# Fitting a helical minibinder to a response regulator

The site on this target, a response regulator, posed a mixed chemical problem. Aromatic rings lay among charged side chains and loops with exposed backbone groups, so a binder had to cover nonpolar surface without stranding polar atoms away from water.

Target sequence: MVAPDILYIEDNDDFINVVERAIVQIDNKTILKSIDDGNQALQTLNKLAESKTIPKLILLDLNLPGLSGLDILKRVKETQPLRYVPVVIFSTSDNPADVRTSLEFGANAYVTKPLGYLNLVKCLSSIHEFWLNTTSTYSA

Starting binder, 75 residues: SEFEEMIERVREARERTEDEVARNIYELAERYFERLEARREDADDEERAEIDAAFERAARNARPFLERHERAERQ

In silico complex, binder last:
């Protein structure tokens, strides 16, 4: 199993499509895997942990049907070798309680989804540049 | 410590920058490094090694970003 660079956990197909488009625009070599079901996300995380193939970033929406994004966050932070993978909450909510709870559960950051595609690209570009380093990090 | 040095550098960059994109990344980085440092204080040897590895990965990405943006702001 090959780990993606970004594992995006989001149930809304419109957001999935827009984020996939934005990541391709930012860097078409970045591998994004989107998962739209919380239970499938847990299965994927377990497989990545078992194979020791670690994504560089997990982008996680809190508003998932059924299994909450907070449950997924807890699982990531409890699971070797995943627990130090950066988790960025990417949510439509700016509710202070959601922000506080996410940070208490170990999220590395909380980012409110911006309005408009250009702002989305700017936001994802800053996240990508810092966490994914698009300059060659492979041994030359 | 390397954590304190990185946190201070990122904080100063966040406070100085007029670039909204850079400010967003500095805020994220500051919180991340602060969390690693705080968890490291109570960690056993195995967890400290994991935290140090996470720090090295993030710092390797952050240093070129900081250098590029700090230089641009001086010009």
């Amino acid at each position: 199993m090959v780990a993606p660079d970004i594992l995006y956990i989001e149930d809304n197909d419109d957001f999935i499509n827009v984020v996939e488009r934005a990541i391709v625009q930012i860097d078409n070599k970045t591998i994004l895997k989107s998962i739209d079901d919380g239970n499938q996300a847990l299965q994927t995380l377990n497989k990545l942990a078992e194979s020791k193939t670690i994504p560089k970033l997990i982008l996680l929406d809190l508003n998932l049907p059924g299994l909450s994004g907070l449950d997924i966050l807890k699982r990531v932070k409890e699971t070797q070798p995943l627990r130090y993978v950066p988790v960025v909450i990417f949510s439509t909510s700016d509710n202070p309680a959601d922000v506080r709870t996410s940070l208490e559960f170990g999220a590395n950051a909380y980012v409110t989804k911006p309005l408009g595609y250009l702002n989305l690209v700017k936001c994802l570009s800053s996240i990508h540049e810092f966490w994914l380093n698009t300059t060659s990090t492979y041994s030359a | 410590s390397e954590f304190e040095e990185m946190i201070e550098r990122v904080r100063e960059a966040r406070e100085r920058t007029e670039d909204e994109v850079a400010r967003n990344i500095y805020e994220l980085a500051e919180r991340y490094f602060e969390r690693l440092e705080a968890r490291r204080e109570d960690a056993d040897d195995e967890e400290r090694a994991e935290i140090d590895a996470a720090f090295e990965r993030a710092a390797r990405n952050a240093r070129p970003f900081l250098e590029r943006h700090e230089r641009a702001e001086r010009q």

All structures and binding outcomes here were computed from modelled complexes, and none was measured.

The binder began with helices 2 and 3 against the target, spanning the target's Tyr84, Phe130 and Trp131. Each variant was built from and compared with the reference, meaning the best design up to that point.

## Arg39Trp/Arg57Phe/Ala58Tyr

With Arg39Trp/Arg57Phe/Ala58Tyr, predicted target engagement was greatly improved relative to the starting design. Both binder arginines had only grazed target Tyr84, and Ala58 had lacked a steady partner. Now Trp39, on helix 2, lay against target Arg83 and Tyr84. On helix 3, Phe57 met target Lys56, Ser136 and Tyr138, while Tyr58 covered target Pro86 and Trp131 and hydrogen-bonded to the backbone of Lys56.

Rings offer broad surfaces with little flexibility to lose on binding, which plausibly suited these patches. All three swaps were carried forward.

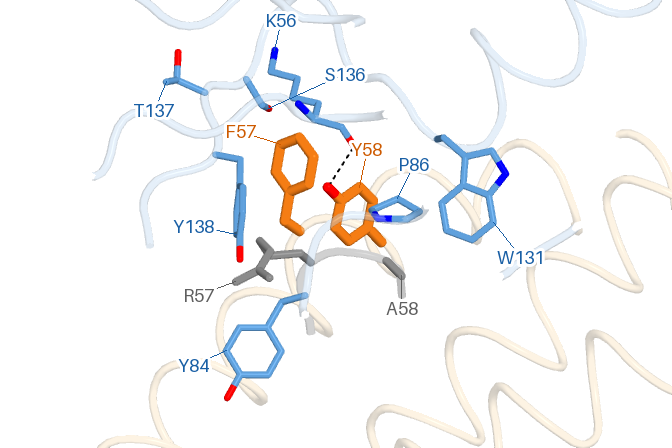
Ala58Tyr and Arg57Phe near target Lys56, Pro86, Trp131 and Tyr138, with old side chains gray, new ones orange and target residues blue. These views use one predicted model apiece and draw its polar contacts as dashes; some don't hold up in repeat predictions, and the text doesn't count them.

## Phe57Asn

The Phe57Asn variant, modelled with the target, was seemingly a weaker binder. The ring had rested against three target loop residues, Lys56, Ser136 and Tyr138, whereas asparagine only brushed Tyr138. A short polar amide probably could not span that surface. The reference kept Phe57.

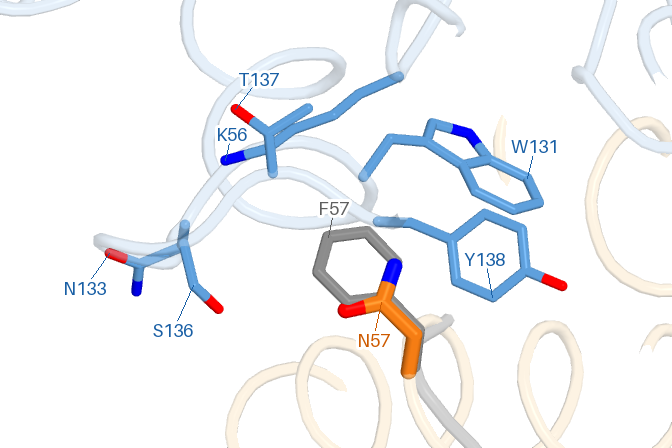
Phe57Asn beside target Lys56, Ser136 and Tyr138.

## Tyr32Phe/Phe57Gln

Tyr32Phe/Phe57Gln was evaluated for binding, and the computed call was unfavorable. On helix 2, Phe32 preserved the ring's contacts with target Pro86, Asn108 and Trp131 and also touched Tyr84, but had no hydroxyl to bond to the Tyr84 backbone. Binder Gln57 scarcely reached target Lys56. Either loss could have mattered, and neither swap was kept.

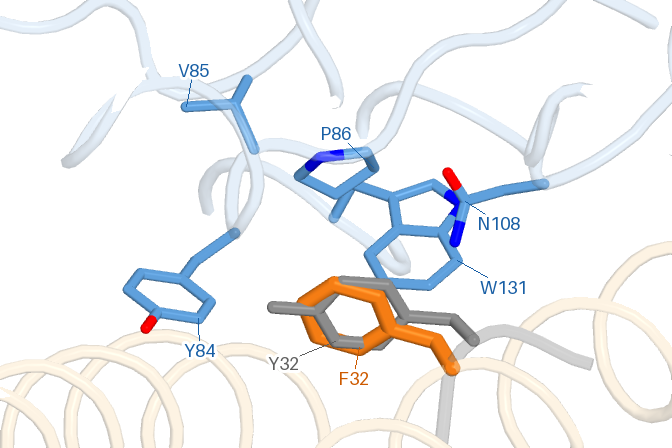
Tyr32Phe among target Tyr84, Pro86, Asn108 and Trp131.

## Tyr26Ser/Phe57Ser/Ala62Arg

Against the reference, Tyr26Ser/Phe57Ser/Ala62Arg was predicted to lose heavily on binding. Binder Tyr26 and Ala62 had both leaned on target Phe130, from helices 2 and 3 respectively. The variant could not be placed reliably, so its contacts were unknown. Removing two rings while introducing a long, charged side chain near Phe130 may have disrupted the fit. The reference stood.

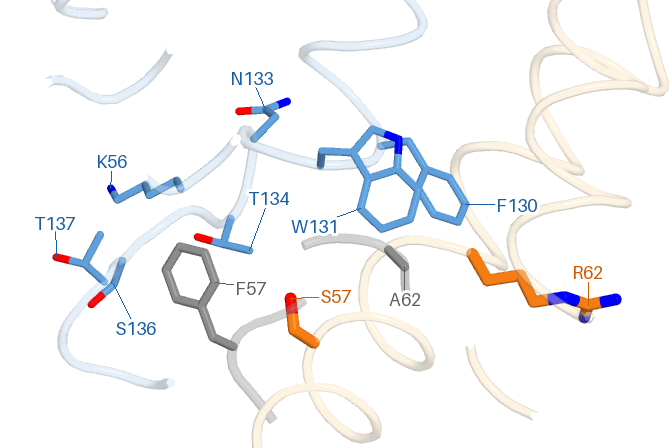
Phe57Ser and Ala62Arg with target Lys56, Phe130, Trp131 and Ser136.

## Tyr32Phe/Phe57Leu/His69Ser

For Tyr32Phe/Phe57Leu/His69Ser, the predicted binding verdict was strongly unfavorable. Phe32 again lacked the bond to the target's Tyr84 backbone, Leu57 found no lasting partner, and Ser69 gave up histidine's faint contact with target Glu129. Leucine's lack of contact suggested that position 57 needed shape as well as hydrophobicity, although its share of the loss could not be separated. All three swaps were discarded.

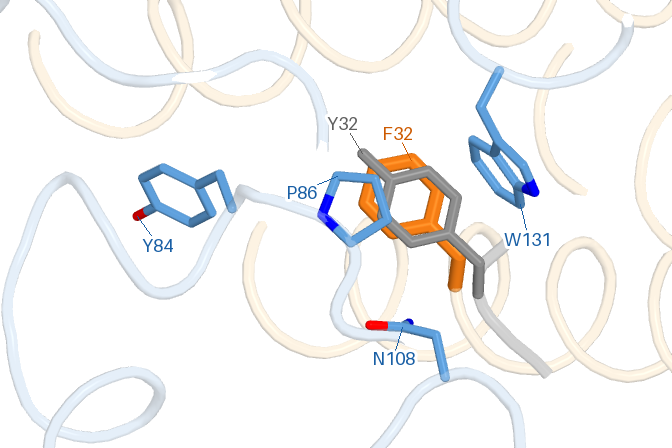
Tyr32Phe facing target Tyr84, Pro86, Asn108 and Trp131.

## Tyr32Met/Arg35Ser/Asn61Met

Tyr32Met/Arg35Ser/Asn61Met sharply reduced predicted engagement relative to the reference. All three original side chains had hydrogen-bonded to target backbone: Tyr32 at Tyr84, Arg35 at Leu103, Gly106 and Ala107, and Asn61 at Trp131. No trustworthy arrangement emerged for the variant, which was dropped. Methionine is a poor hydrogen-bond partner and serine has little reach, so those links were presumably hard to replace.

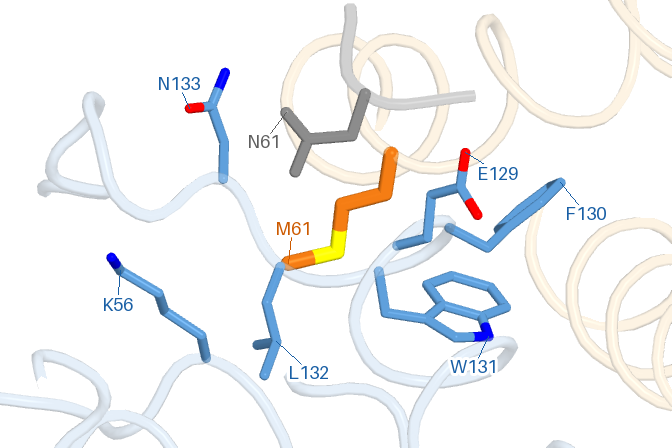
Asn61Met, laid onto the earlier design's pose, near target Phe130, Trp131 and Asn133.

## Glu50Arg

In the modelled complex, Glu50Arg appeared to weaken binding. Both side chains rested on target Tyr84 from helix 3, and binder Glu47 even gained a salt bridge to target Arg83 and a hydrogen bond to Tyr84. The contacts therefore did not explain the result, though added positive charge near Arg83 was a possible cost. Glu50 stayed.

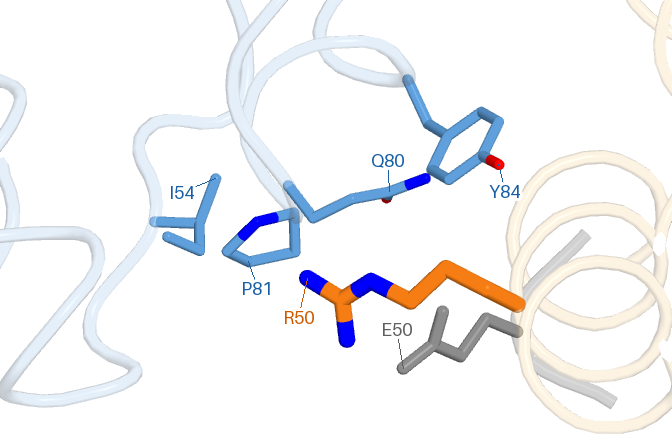
Glu50Arg alongside target Gln80, Pro81 and Tyr84.

## Phe57Arg

When Phe57Arg was assessed for binding, the prediction was unfavorable. Restoring the starting arginine left only glancing contacts with target Ile54, Pro55 and Lys56, and new packing between binder Tyr58 and target Lys56 did not compensate. This single reversal isolated one of the first three swaps, indicating that Phe57 contributed in its own right. It was retained.

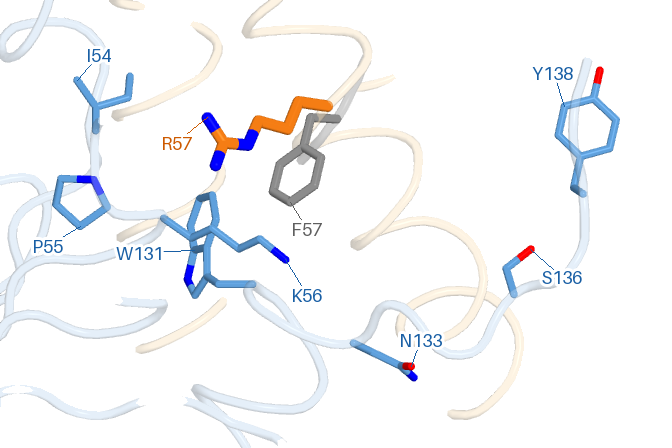
Phe57Arg near target Ile54, Pro55, Lys56 and Tyr138.

## Ile25Val/Arg35Gln

Ile25Val/Arg35Gln was expected to beat the reference on binding. On helix 2, the smaller Val25 still met target Ser126 and Phe130, though not Ile127 in this model. Gln35 kept arginine's bond to the backbone of target Gly106, while exchanging those at Leu103 and Ala107 for bonds to Lys77 and Asn108. Binder Glu50 also gained a hydrogen bond to target Tyr84.

An amide both donates and accepts hydrogen bonds, which may have suited a site bordered by lysine better than another positive charge did. The swaps were not tested separately, and both entered the reference.

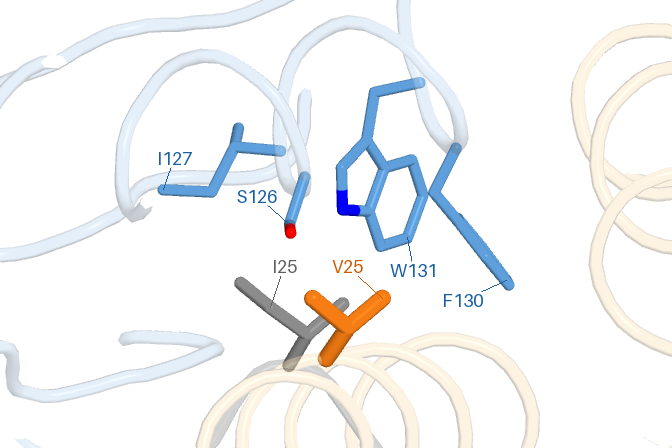
Ile25Val against target Ser126, Ile127, Phe130 and Trp131.

## Val21Asn

Looking at Val21Asn, the computed binding verdict was favorable. Valine, on helix 2, had hardly reached target Lys122 and Ser126, whereas asparagine settled against Lys122. A polar group probably suited this polar stretch of target helix, although no new hydrogen bond was seen. Asn21 was carried forward.

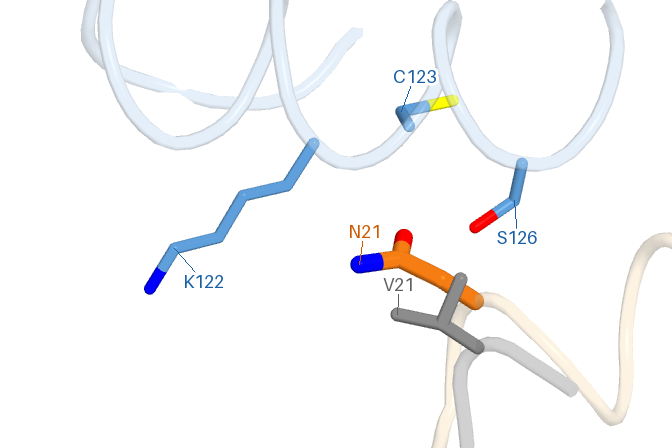
Val21Asn next to target Lys122, Cys123 and Ser126.

## Val25Ile/Leu36Trp/Glu50Thr

Predicted engagement fell far below the reference with Val25Ile/Leu36Trp/Glu50Thr. In this comparison, valine and isoleucine both touched target Ser126, Ile127 and Phe130. The differences clustered at target Tyr84: binder Trp36 pressed against it where leucine had only skimmed it, Thr50 lost glutamate's hydrogen bond to it, and Tyr32 stopped packing against it, although Glu47 gained a bond there. Another large ring may have crowded an already occupied patch. None of the swaps was kept.

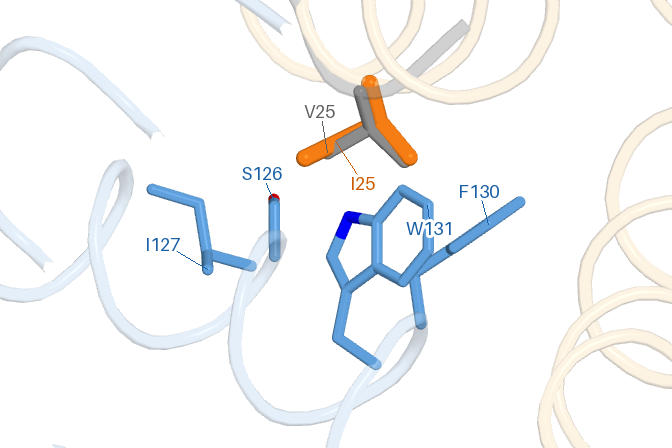
Val25Ile beside target Ser126, Ile127 and Phe130.

## Val25Trp/Phe33Arg/Trp39Asp

As modelled, Val25Trp/Phe33Arg/Trp39Asp seemed a much weaker binder. Its position on the target was too uncertain for contacts to be read. Tryptophan may have overfilled valine's space against the target helix, while Arg33 put a charge where phenylalanine had lightly touched target Phe130. Asp39 also removed the ring that had covered target Arg83 and Tyr84. The reference was unchanged.

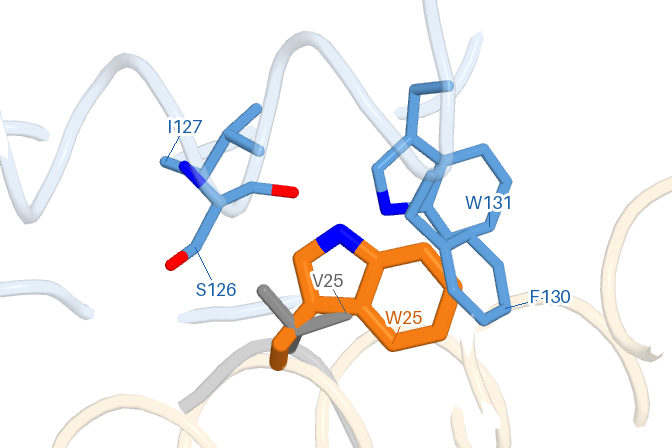
Val25Trp, superimposed on the earlier design's pose, with target Ser126, Ile127, Phe130 and Trp131.

## Leu28Ala

Leu28Ala was examined for its effect on binding, and the predicted call was favorable. Leucine had reached from helix 2 to target Val88, Asn108, Ala109 and Trp131, but alanine touched only Ala109. The contacts alone did not account for the gain. Perhaps leucine had been a strained fit, and a methyl group let the helix sit more comfortably. Ala28 joined the reference.

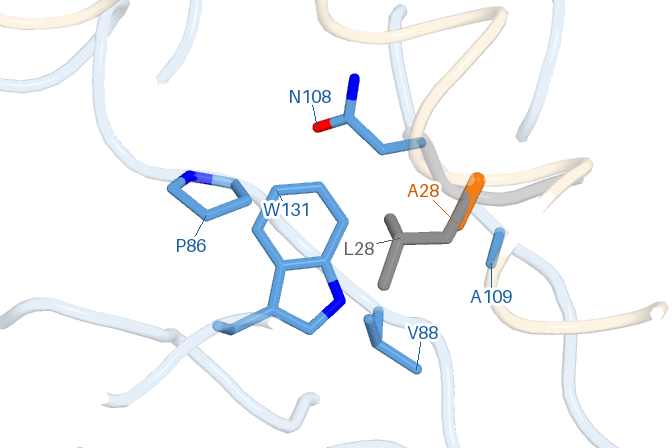
Leu28Ala opposite target Val88, Asn108, Ala109 and Trp131.

## Glu41Ala

Against the reference, Glu41Ala was predicted to roughly tie on binding. Neither side chain at this helix 2 position made sustained contact with the target, which probably explained why removing the charge mattered so little. The reference kept Glu41.

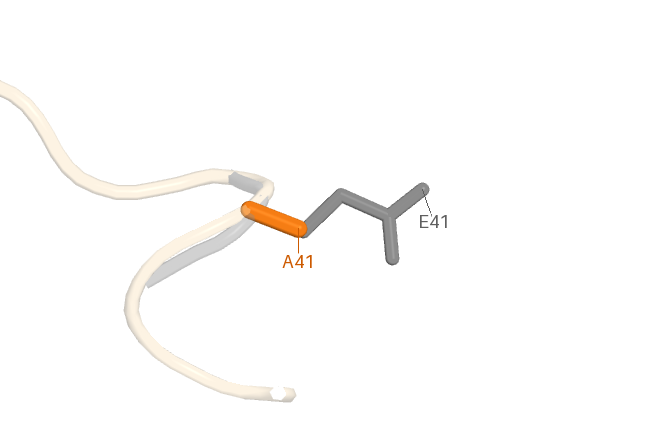
Glu41Ala, with no target residue close enough to be drawn.

## Val10Leu/Ala29Gly/Pro64Lys

For Val10Leu/Ala29Gly/Pro64Lys, the modelled binding verdict was favorable. Leu10 reached target Phe130 from helix 1, where valine had made no steady contact. Gly29 loosened alanine's contact with target Phe130 and Trp131, Lys64 lightly touched target Asn133 and Thr134, and binder Arg68 gained packing against target Glu129.

Leucine may have covered Phe130 more fully, and replacing proline, which lacks a backbone hydrogen-bond donor, may have steadied helix 3. No single swap could be credited, and all three were adopted.

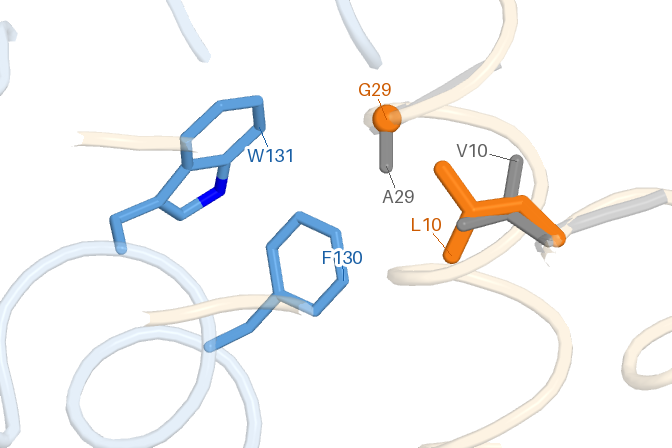
Ala29Gly and Val10Leu around target Phe130 and Trp131.

## Ala54Leu

With Ala54Leu, predicted engagement was comparable to the reference. On helix 3, leucine lay against target Tyr84, which alanine had merely grazed. Binder Glu47 also gained contacts with Tyr84, as did Ala28 with target Asn108. However, binder Phe57 lost target Thr134 and Tyr138, and Gln35 lost its bond to target Lys77. Gains and losses apparently cancelled, and Ala54 remained.

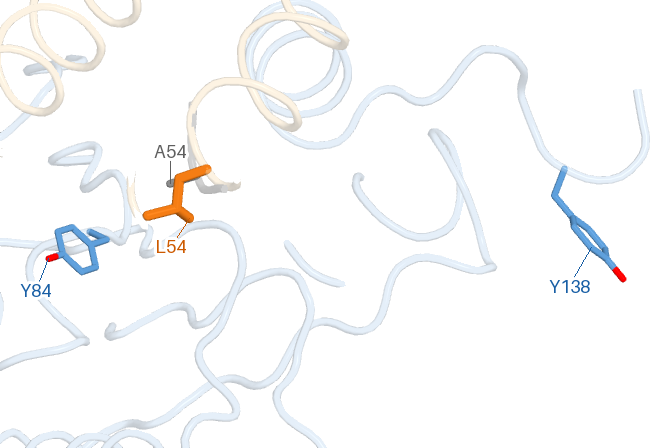
Ala54Leu near target Tyr84 and Tyr138.

## The resulting design

The best design overall was the reference established by Val10Leu/Ala29Gly/Pro64Lys, which also carried Val21Asn, Ile25Val, Leu28Ala, Arg35Gln, Arg39Trp, Arg57Phe and Ala58Tyr. It was predicted to bind far better than the start, with a confidently modelled interface.

Final binder: SEFEEMIERLREARERTEDENARNVYEAGERYFEQLEAWREDADDEERAEIDAAFEFYARNARKFLERHERAERQ

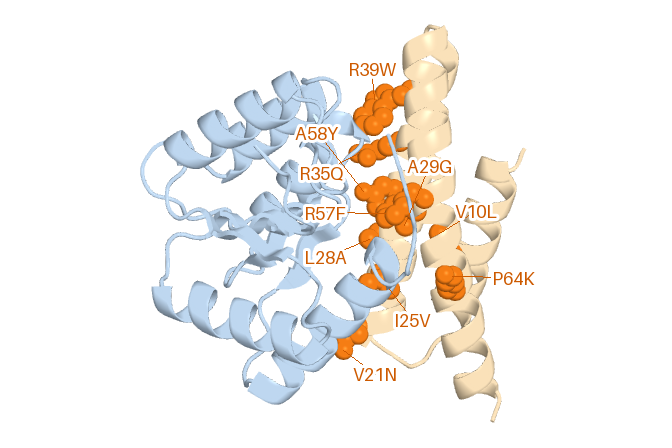
The whole final complex, with the target pale blue, the binder pale orange and side chains that differ from the start as orange spheres.

## What this target wanted from a binder

The predictions favored aromatic side chains at binder positions 39, 57 and 58: tryptophan over target Arg83 and Tyr84, phenylalanine against Lys56 and the loop bearing Tyr138, and tyrosine over Pro86 and Trp131. The evidence was firmest for Phe57, where single replacements lowered predicted binding.

They also favored designs that supplied partners for the target's backbone, with binder Tyr32, Gln35, Tyr58 and Asn61 bonding to target Tyr84, Gly106, Lys56 and Trp131, respectively. Target Phe130 was surrounded by the binder's nonpolar Leu10, Val25, Ala62 and Phe65, while binder Arg68 paired with target Glu129. Single swaps supported a polar asparagine at binder position 21, a small alanine at 28, and glutamate over arginine at 50.

The predictions argued against giving up the ring at 57. Less directly, because those swaps came in groups, they also disfavored removing bonds to the target backbone, adding charge near target Phe130, and placing tryptophan at binder positions 25 or 36.